# Binder interface review: Cyclonatronum cytidylate kinase

The target was cytidylate kinase from Cyclonatronum, and the starting design was an 84-residue minibinder with three helices. Nothing here was measured experimentally: all structures and binding effects are computational predictions.

Target sequence: MISKLTPKNTRSIADYVKEIKETNRLRSGSTLDHPFPTITISREFGCGGYPLAEELVKRLSTKDQKWLLYSRELILDIAKETDLNLELFNESAKSGGSKLFQDLQELLGVAPSDFTRYKLLAQNVRIIGDQGNAVILGAGASILAQKETHFFNVRITGSFNFRVSRVARKLGISRYEAEKMVAEKTDERLEFIQSFSKHDISDPGLYHMVLRNDHFETEHMADLIIEGMKKMNLI

Starting binder: SKEMSPELMAYLKEVVVIIDLGDFVMNYMKIDEKMQKQVKKLVKKYFEPAKKDFLKLAKKEGFDAEKFDKELDEEFEYALKPRQ

This is the structural model for those sequences.
Amino acid sequence: MISKLTPKNTRSIADYVKEIKETNRLRSGSTLDHPFPTITISREFGCGGYPLAEELVKRLSTKDQKWLLYSRELILDIAKETDLNLELFNESAKSGGSKLFQDLQELLGVAPSDFTRYKLLAQNVRIIGDQGNAVILGAGASILAQKETHFFNVRITGSFNFRVSRVARKLGISRYEAEKMVAEKTDERLEFIQSFSKHDISDPGLYHMVLRNDHFETEHMADLIIEGMKKMNLI
Amino acid sequence: SKEMSPELMAYLKEVVVIIDLGDFVMNYMKIDEKMQKQVKKLVKKYFEPAKKDFLKLAKKEGFDAEKFDKELDEEFEYALKPRQ
């Protein structure tokens, strides 16, 4: 019997790219073709975003599938440890990627630290979403997830008076100080997002669901979110 | 099936980093059509040499460099397509 040479390498570049991203946590996920869902929660400052996120993690977690809560600070801490970010932002790096990053910053006219921060947030929202079973509170995650199909994006809102009263009670401060804080913190968040994204974070079109926290208790908002996810076959 | 050597994977990783930066800017940042064209041109300026270096080593290691060339161009075009 005469053996014939078999054609070399049947794997596509897409297969190798997926492996690299998984190894380096860029767009990594499980080896499954169907990633688990992720919830993003955007909130007007003063709304009960953290209580809602905790309630969702509690209800959705099972013995076999634990859900995790991610905040902006946790996402940024995790992002610093990603190998590709270390290579890309290492000042001594001489790779084409490092040079491209610098040229892009100059072309776009953005500050290097803000560009780095936004890139890190975007990258890690994608990594968290690829792993799934996550609730991401804030960090612009709803905007960063717009291209993703396994995300359920929620915004919670409340009247100015509701948000002020909640902040005053939670922090034990005067209503006057709470009013100032609510106004300042709302403006600060909008300025950061407007630096990089065309999306207005208050645009209801960015979300699968927008809920009034001044009209719905935390438990009821969680009920509605879970039902919405079921109707979308996310859970 | 044949696996890429660690050295060849490192070359591919460089190409992937460049593509990922392009994808990030095109799909996650506020830029107009004129800027989109400038970004794509700039990313391609770094993509082509990195791809060329990868393909040269891939060929030496017995991989189908023409197949990889075509597939990398497809990855680049997909990643640099503006989101709408």
């Amino acid at each position: 019997m005469i053996s014939k040479l078999t054609p070399k390498n049947t794997r596509s570049i897409a297969d190798y790219v997926k492996e690299i991203k998984e190894t380096n946590r860029l767009r990594s996920g499980s080896t499954l073709d169907h990633p688990f869902p992720t919830i993003t929660i955007s909130r007007e400052f003063g709304c009960g975003g953290y209580p809602l996120a905790e309630e969702l993690v509690k209800r959705l977690s099972t013995k076999d599938q634990k859900w995790l809560l991610y905040s902006r600070e946790l996402i940024l801490d995790i992002a610093k440890e990603t190998d590709l970010n270390l290579e890309l932002f290492n000042e001594s790096a001489k790779s084409g990627g490092s040079k491209l990053f610098q040229d892009l910053q100059e072309l776009l006219g953005v500050a290097p630290s803000d560009f780095t921060r936004y890139k890190l947030l975007a990258q890690n929202v994608r990594i968290i979403g690829d792993q799934g079973n996550a609730v991401i509170l804030g960090a612009g995650a709803s905007i960063l997830a717009q291209k993703e199909t396994h995300f359920f994006n929620v915004r919670i809102t409340g009247s100015f008076n509701f948000r002020v009263s909640r902040v005053a009670r939670k922090l034990g401060i005067s209503r006057y100080e709470a009013e100032k804080m609510v106004a300042e913190k709302t403006d600060e968040r909008l300025e950061f997002i407007q630096s990089f994204s065309k999306h207005d974070i208050s645009d209801p079109g960015l979300y699968h669901m927008v809920l009034r926290n001044d009209h719905f208790e935390t438990e009821h908002m969680a009920d509605l979110i879970i039902e919405g996810m079921k109707k979308m076959n996310l859970i | 099936s044949k696996e890429m050597s660690p050295e060849l994977m490192a070359y591919l990783k460089e190409v992937v980093v460049i593509i990922d930066l392009g994808d990030f800017v095109m799909n996650y940042m506020k830029i107009d059509e004129k800027m989109q064209k400038q970004v794509k041109k700039l990313v391609k300026k770094y993509f082509e040499p990195a791809k060329k270096d990868f393909l040269k080593l891939a060929k030496k290691e017995g991989f189908d460099a023409e197949k990889f060339d075509k597939e990398l161009d497809e990855e680049f075009e997909y990643a640099l397509k503006p989101r709408q």

The binder's helix 1 ran from the target's Y16 and I20, past G96 and G97, to F115 and Y118. The following loop hydrogen-bonded to the backbone of target F196. Helix 2 lay along the target's L100, L104 and L107, and helix 3 met its I13. Each trial mutated the binder and was compared with the template, the best design up to that point.

## Helix 2 and the loop before it

Trial 1 combined V39F and Y46K. V39 had touched target L104, while Y46 lay against target G96, K99 and L100 and hydrogen-bonded to D103. Adding the pair was predicted to make binding far weaker. No reliable complex emerged, so crowding at 39 and loss of the ring at 46 both remained possible causes.

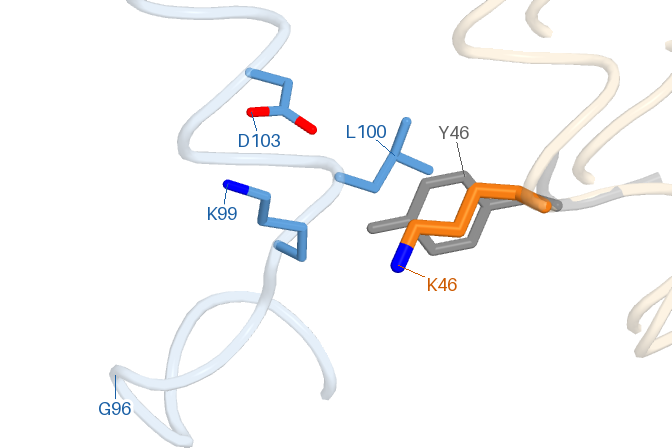
Y46K beside target G96, K99, L100 and D103, with the old side chain gray, the new one orange and target residues blue. Dashes in these pictures mark polar contacts in a single prediction; the text follows the consensus of the predictions, so the two can differ.

Trial 2 made E14D, K30F and V39M. E14 had hydrogen-bonded to the backbone of target G96 and G97, K30 had met target F196 and K198, and V39 rested on target L104. Engineered into the template, these mutations tightened predicted binding, and all were carried forward. D14 kept the hydrogen bonds, and M39 reached on to target L107 and L108. F30 settled against target I143, L144, S197 and H199 and paired its backbone with both F196 and K198. Greater nonpolar burial probably helped, though no mutation was tested alone.

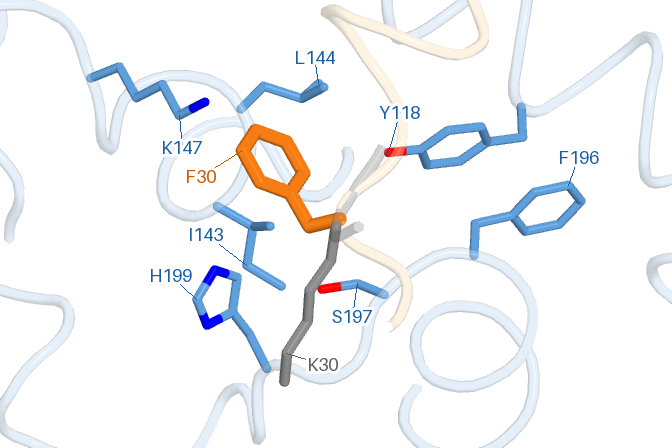
K30F among target I143, L144, F196, S197 and H199, with the old binder laid onto the new pose.

Trial 3 introduced F24W, Y28Q and Y46I. F24 had sat among target F115, Y118 and K119, Y28 against target A122, Q123 and R126, and Y46 beside target D103. With these changes, the modelled association deteriorated sharply and no dependable pose was found. Enlarging one ring and removing two others may have spoiled the fit in several places.

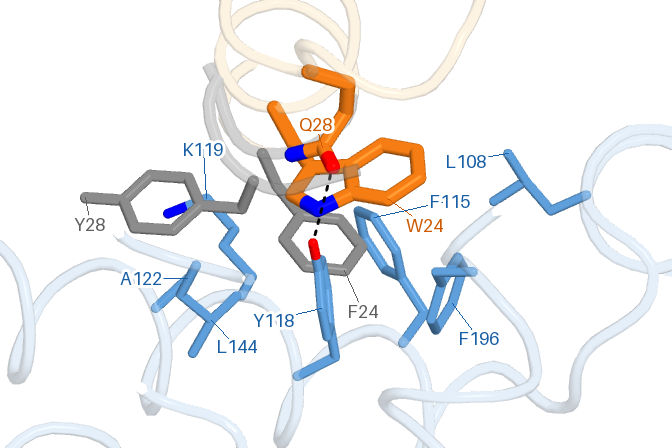
F24W and Y28Q near target F115, Y118, K119 and A122.

Trial 4 paired K13N with F30S. K13 had no steady partner, whereas F30 lay against target I143 and L144. The pair was a large loss for predicted binding. N13 touched target I20 and hydrogen-bonded to N24, but S30 gave up target I143, L144 and H199 and the backbone bond to K198. Serine was probably too small to anchor the loop.

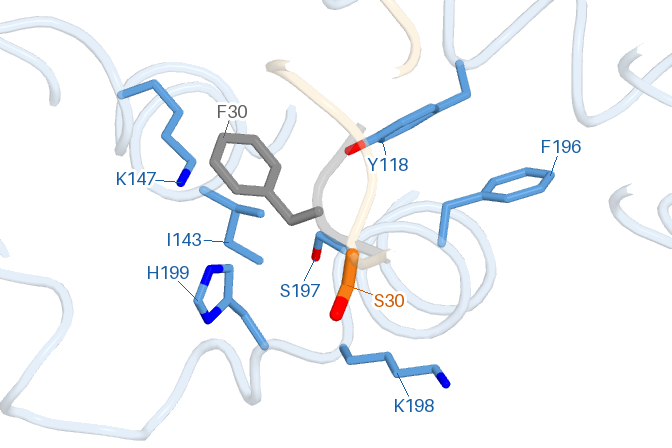
F30S near target I143, F196, S197, K198 and H199.

Trial 5 made M35F, Y46F and Y78D. M35 had touched target L107, Y46 had offered its hydroxyl to target D103, and Y78 had no steady contact. Adding these was expected to make binding much weaker. F46 kept the ring contacts without the hydrogen bond, F35 moved to target K198, and D78 stayed unengaged. The binder's F30 also lost its backbone pairing, so the missing hydroxyl was only one plausible cause.

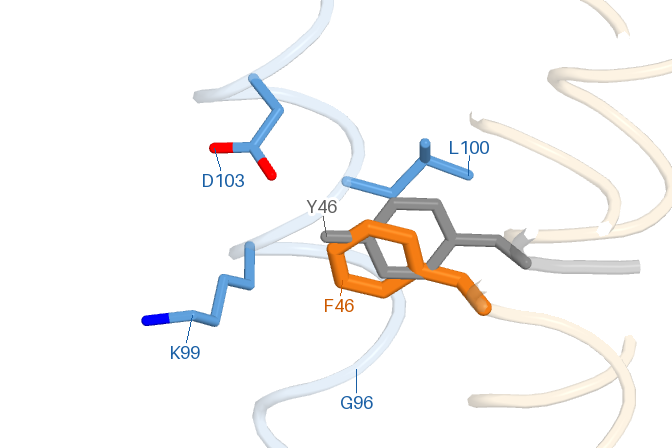
Y46F beside target G96, K99, L100 and D103.

## Along helix 1

Trial 6 combined M9V, F24Y and Y78L. M9 had touched target I13, F24 sat by target F115, Y118 and K119, and Y78 lacked a steady partner. In the template, these mutations greatly loosened predicted binding, leaving no credible placement. A hydroxyl may have fitted poorly at 24, but the other changes could also have been responsible.

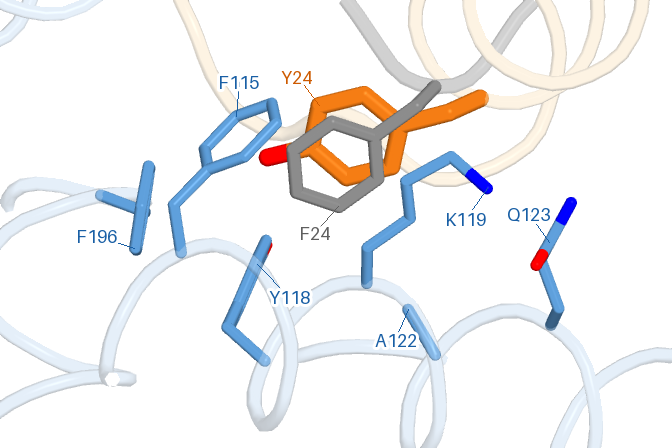
F24Y near target F115, Y118, K119 and A122.

Trial 7 paired M4F with F24L. M4 no longer had a steady contact, and F24 occupied the same site by target F115. With both, the modelled association improved, and this became the template. L24 kept the ring's partners, and F4 reached target V17. The binder shifted: its D23 gained a salt bridge to target R126 and its Y28 a hydrogen bond to target E148, while its D20 lost the bridge to target K119. The smaller leucine may have allowed this reseating, though F4 could share the credit.

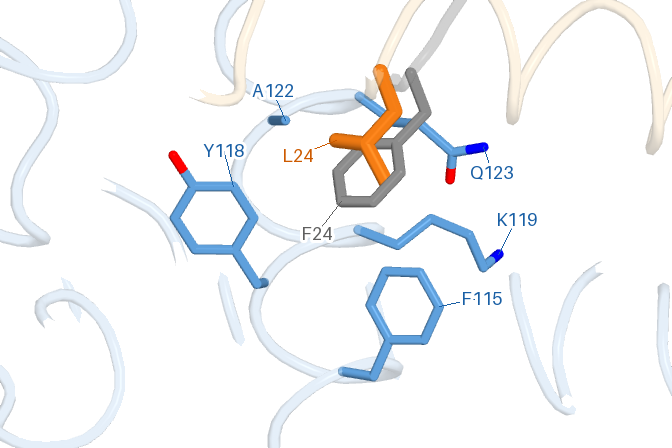
F24L among target F115, Y118, K119, A122 and Q123.

Trial 8 made Y28F, M35K and E75L. Y28 had rested on target A122 and L144, hydrogen-bonding to E148 and, through its backbone, to Y118. M35 had touched target L107, and E75 target T23. The set was a large loss for predicted binding. In a shifted pose, F28 lost the E148 bond but met target R126, K35 only grazed target L107 and L108, and L75 turned to target V17. The binder's M29 left target F196. These contacts did not single out a cause.

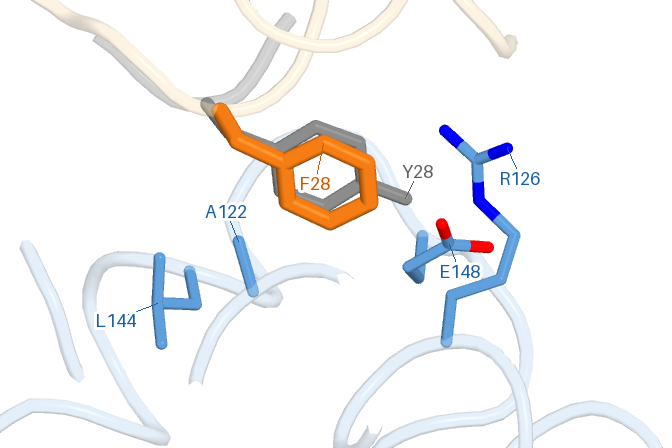
Y28F near target A122, R126, L144 and E148.

Trial 9 paired V17K with Y28F. The binder's V17 had lain on target G97, and Y28 had hydrogen-bonded to target E148. Adding the two was predicted to make binding weaker. K17 still touched G97, and F28 again traded the hydrogen bond for contact with target R126. A charge close to the target's backbone may have been costly, although the contacts showed no clear defect.

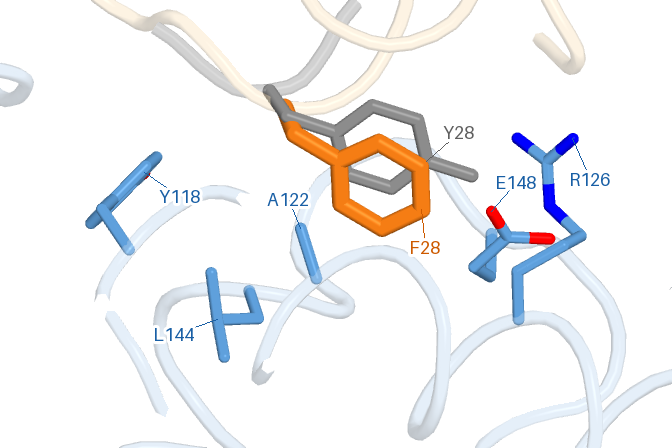
Y28F near target Y118, A122, R126, L144 and E148.

Trial 10 introduced L21F and L24K. L21 had nestled among target L100, F101 and L104, and L24 against target F115, Y118 and K119. Engineered into the template, the pair loosened predicted binding severely, and no trustworthy complex formed. Phenylalanine may have overfilled its site, while lysine would have put a charge among nonpolar groups and near target K119.

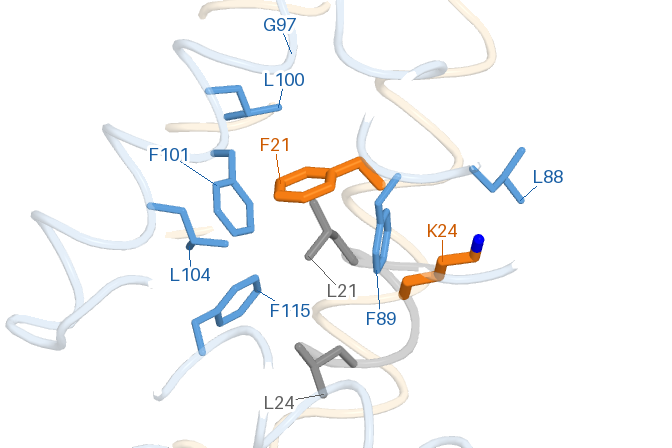
L21F and L24K near target L100, F101, L104 and F115.

## Helix 2 and the margins of the interface

Trial 11 made Y46L and R83Q. Y46 had covered target G96, K99, L100 and D103, and R83, in the binder's tail, had touched target K147. With these mutations, the computed association deteriorated greatly, with no convincing pose. Leucine could supply neither a flat ring nor a hydrogen bond to D103, a plausible but unisolated cause.

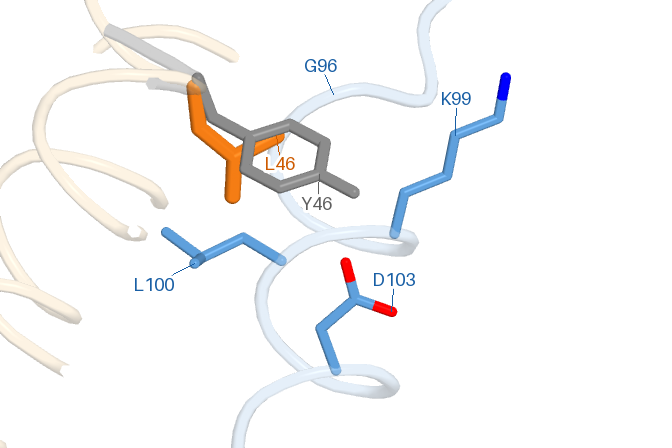
Y46L near target G96, K99, L100 and D103, with the variant laid onto the earlier design's pose.

Trial 12 combined V43M and Y46E. Both old residues had touched target L100, and Y46 had also hydrogen-bonded to target D103. The combination was a large loss for predicted binding. M43 stayed on L100, while E46 retained only that contact and brought its negative charge close to D103. Repulsion in place of a hydrogen bond was the likely problem.

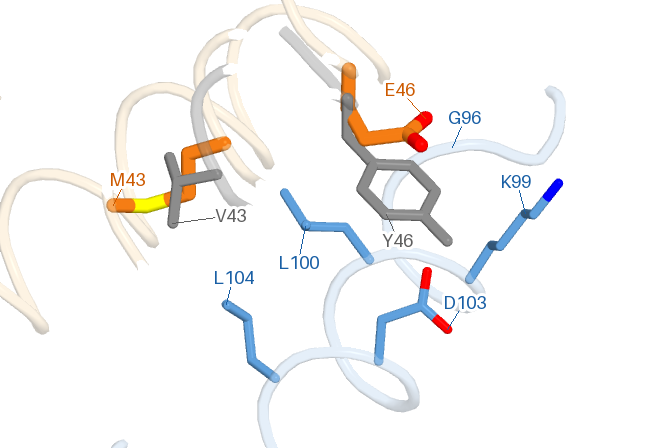
Y46E and V43M near target K99, L100, D103 and L104.

Trial 13 paired Y28F with M35K. Y28 had lain on target A122 and L144 and bonded to E148, and M35 had touched target L107. Adding these was predicted to make binding tighter, and both joined the template. F28 fitted against target A122, R126, L144 and E148, while K35 only brushed L107. As the pose shifted, the binder's F4, M9 and L12 gained contacts with target Y16, I20 and I13, respectively, which may explain the gain. Trial 8 had differed only by E75L, implicating that mutation in the earlier loss.

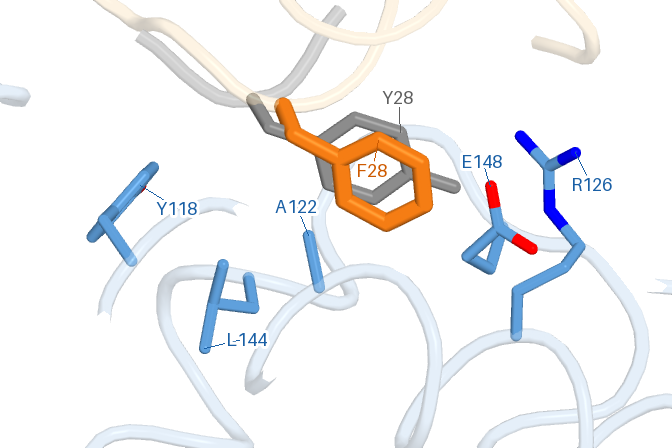
Y28F among target Y118, A122, R126, L144 and E148.

Trial 14 made V16I and R83N. The binder's V16 had touched target V17, I20 and K21. R83 now formed salt bridges with target D130 and E148, despite lying near the like-charged R126. In the template, the pair greatly loosened predicted binding. The binder shifted, with I16 moving to target L26 and N83 to target K147, and its L12 left target I13, Y16 and I20. Either the extra bulk at 16 or the lost salt bridges could have unseated it.

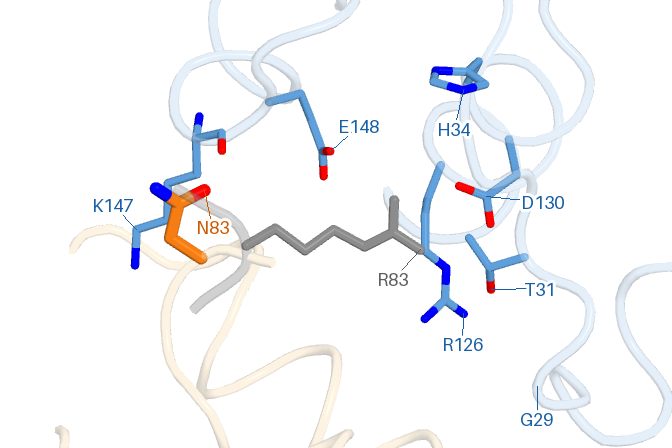
R83N near target R126, D130, K147 and E148.

Trial 15 combined L21F and V43A. L21 had sat among target L100, F101, L104 and K119, and V43 against target L100. With both, the modelled association deteriorated steeply, and the binder could not be placed reliably. This second loss involving L21F suggested limited room at 21, though alanine may also have left L100 poorly covered.

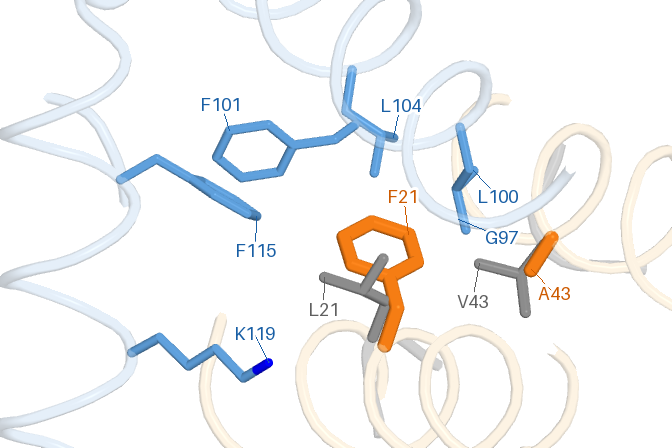
L21F and V43A near target G97, L100, F101 and L104.

Trial 16 introduced F30M, F68W and R83Y. F30 had touched target I143, Q146, K147, S197 and H199 and paired with the backbone of F196 and K198. F68 had rested on target I13, and R83 had bridged to target D130 and E148. The set was a large loss for predicted binding. In a shifted pose, M30 touched only target K198, W68 had no steady partner, and Y83 lay on target Q146 and K147 without salt bridges. Several anchors appeared to have given way together.

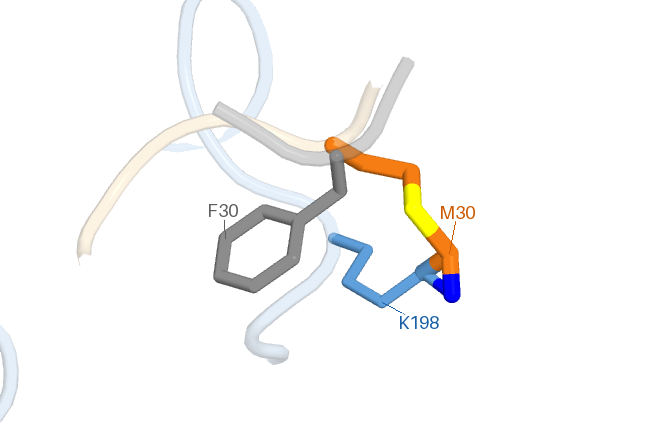
F30M beside target K198, with the old binder laid onto the new pose.

## The resulting interface

The best design came from trial 13 and carried M4F, E14D, F24L, Y28F, K30F, M35K and V39M. Its interface was modelled with confidence, and it was predicted to bind far better than the starting design.

Final binder: SKEFSPELMAYLKDVVVIIDLGDLVMNFMFIDEKKQKQMKKLVKKYFEPAKKDFLKLAKKEGFDAEKFDKELDEEFEYALKPRQ

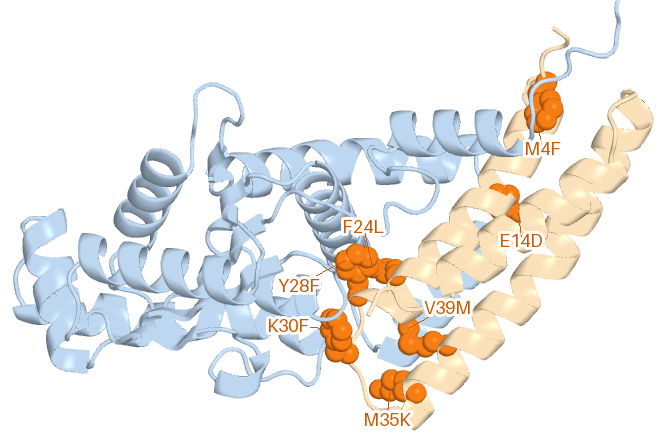
The whole final complex, with the target pale blue, the binder pale orange and side chains that differ from the start as orange spheres.

Because mutations always came in groups, most single-position preferences remained inferences. The predictions favored a nonpolar core of moderate size: leucine at binder positions 21 and 24 against target L100, F101, F115 and Y118, and methionine at 39 along target L104, L107 and L108. They favored phenylalanine at 28 by target A122 and L144, and at 30, where the loop paired with the backbone of target F196 and K198. Tyrosine at 46 offered both a ring and a hydrogen bond to target D103, and every variant replacing it fared far worse.

At the edges, the favored design used aspartate at 14 for the backbone of target G96 and G97, arginine at 83 for target D130 and E148, and nonpolar residues at 4, 9, 12, 16 and 68 around the target's I13, Y16 and I20. The predictions argued against leucine at 75 and, less directly, against phenylalanine at 21, larger or charged residues at 24, lysine at 17, serine or methionine at 30, and a negative charge facing target D103.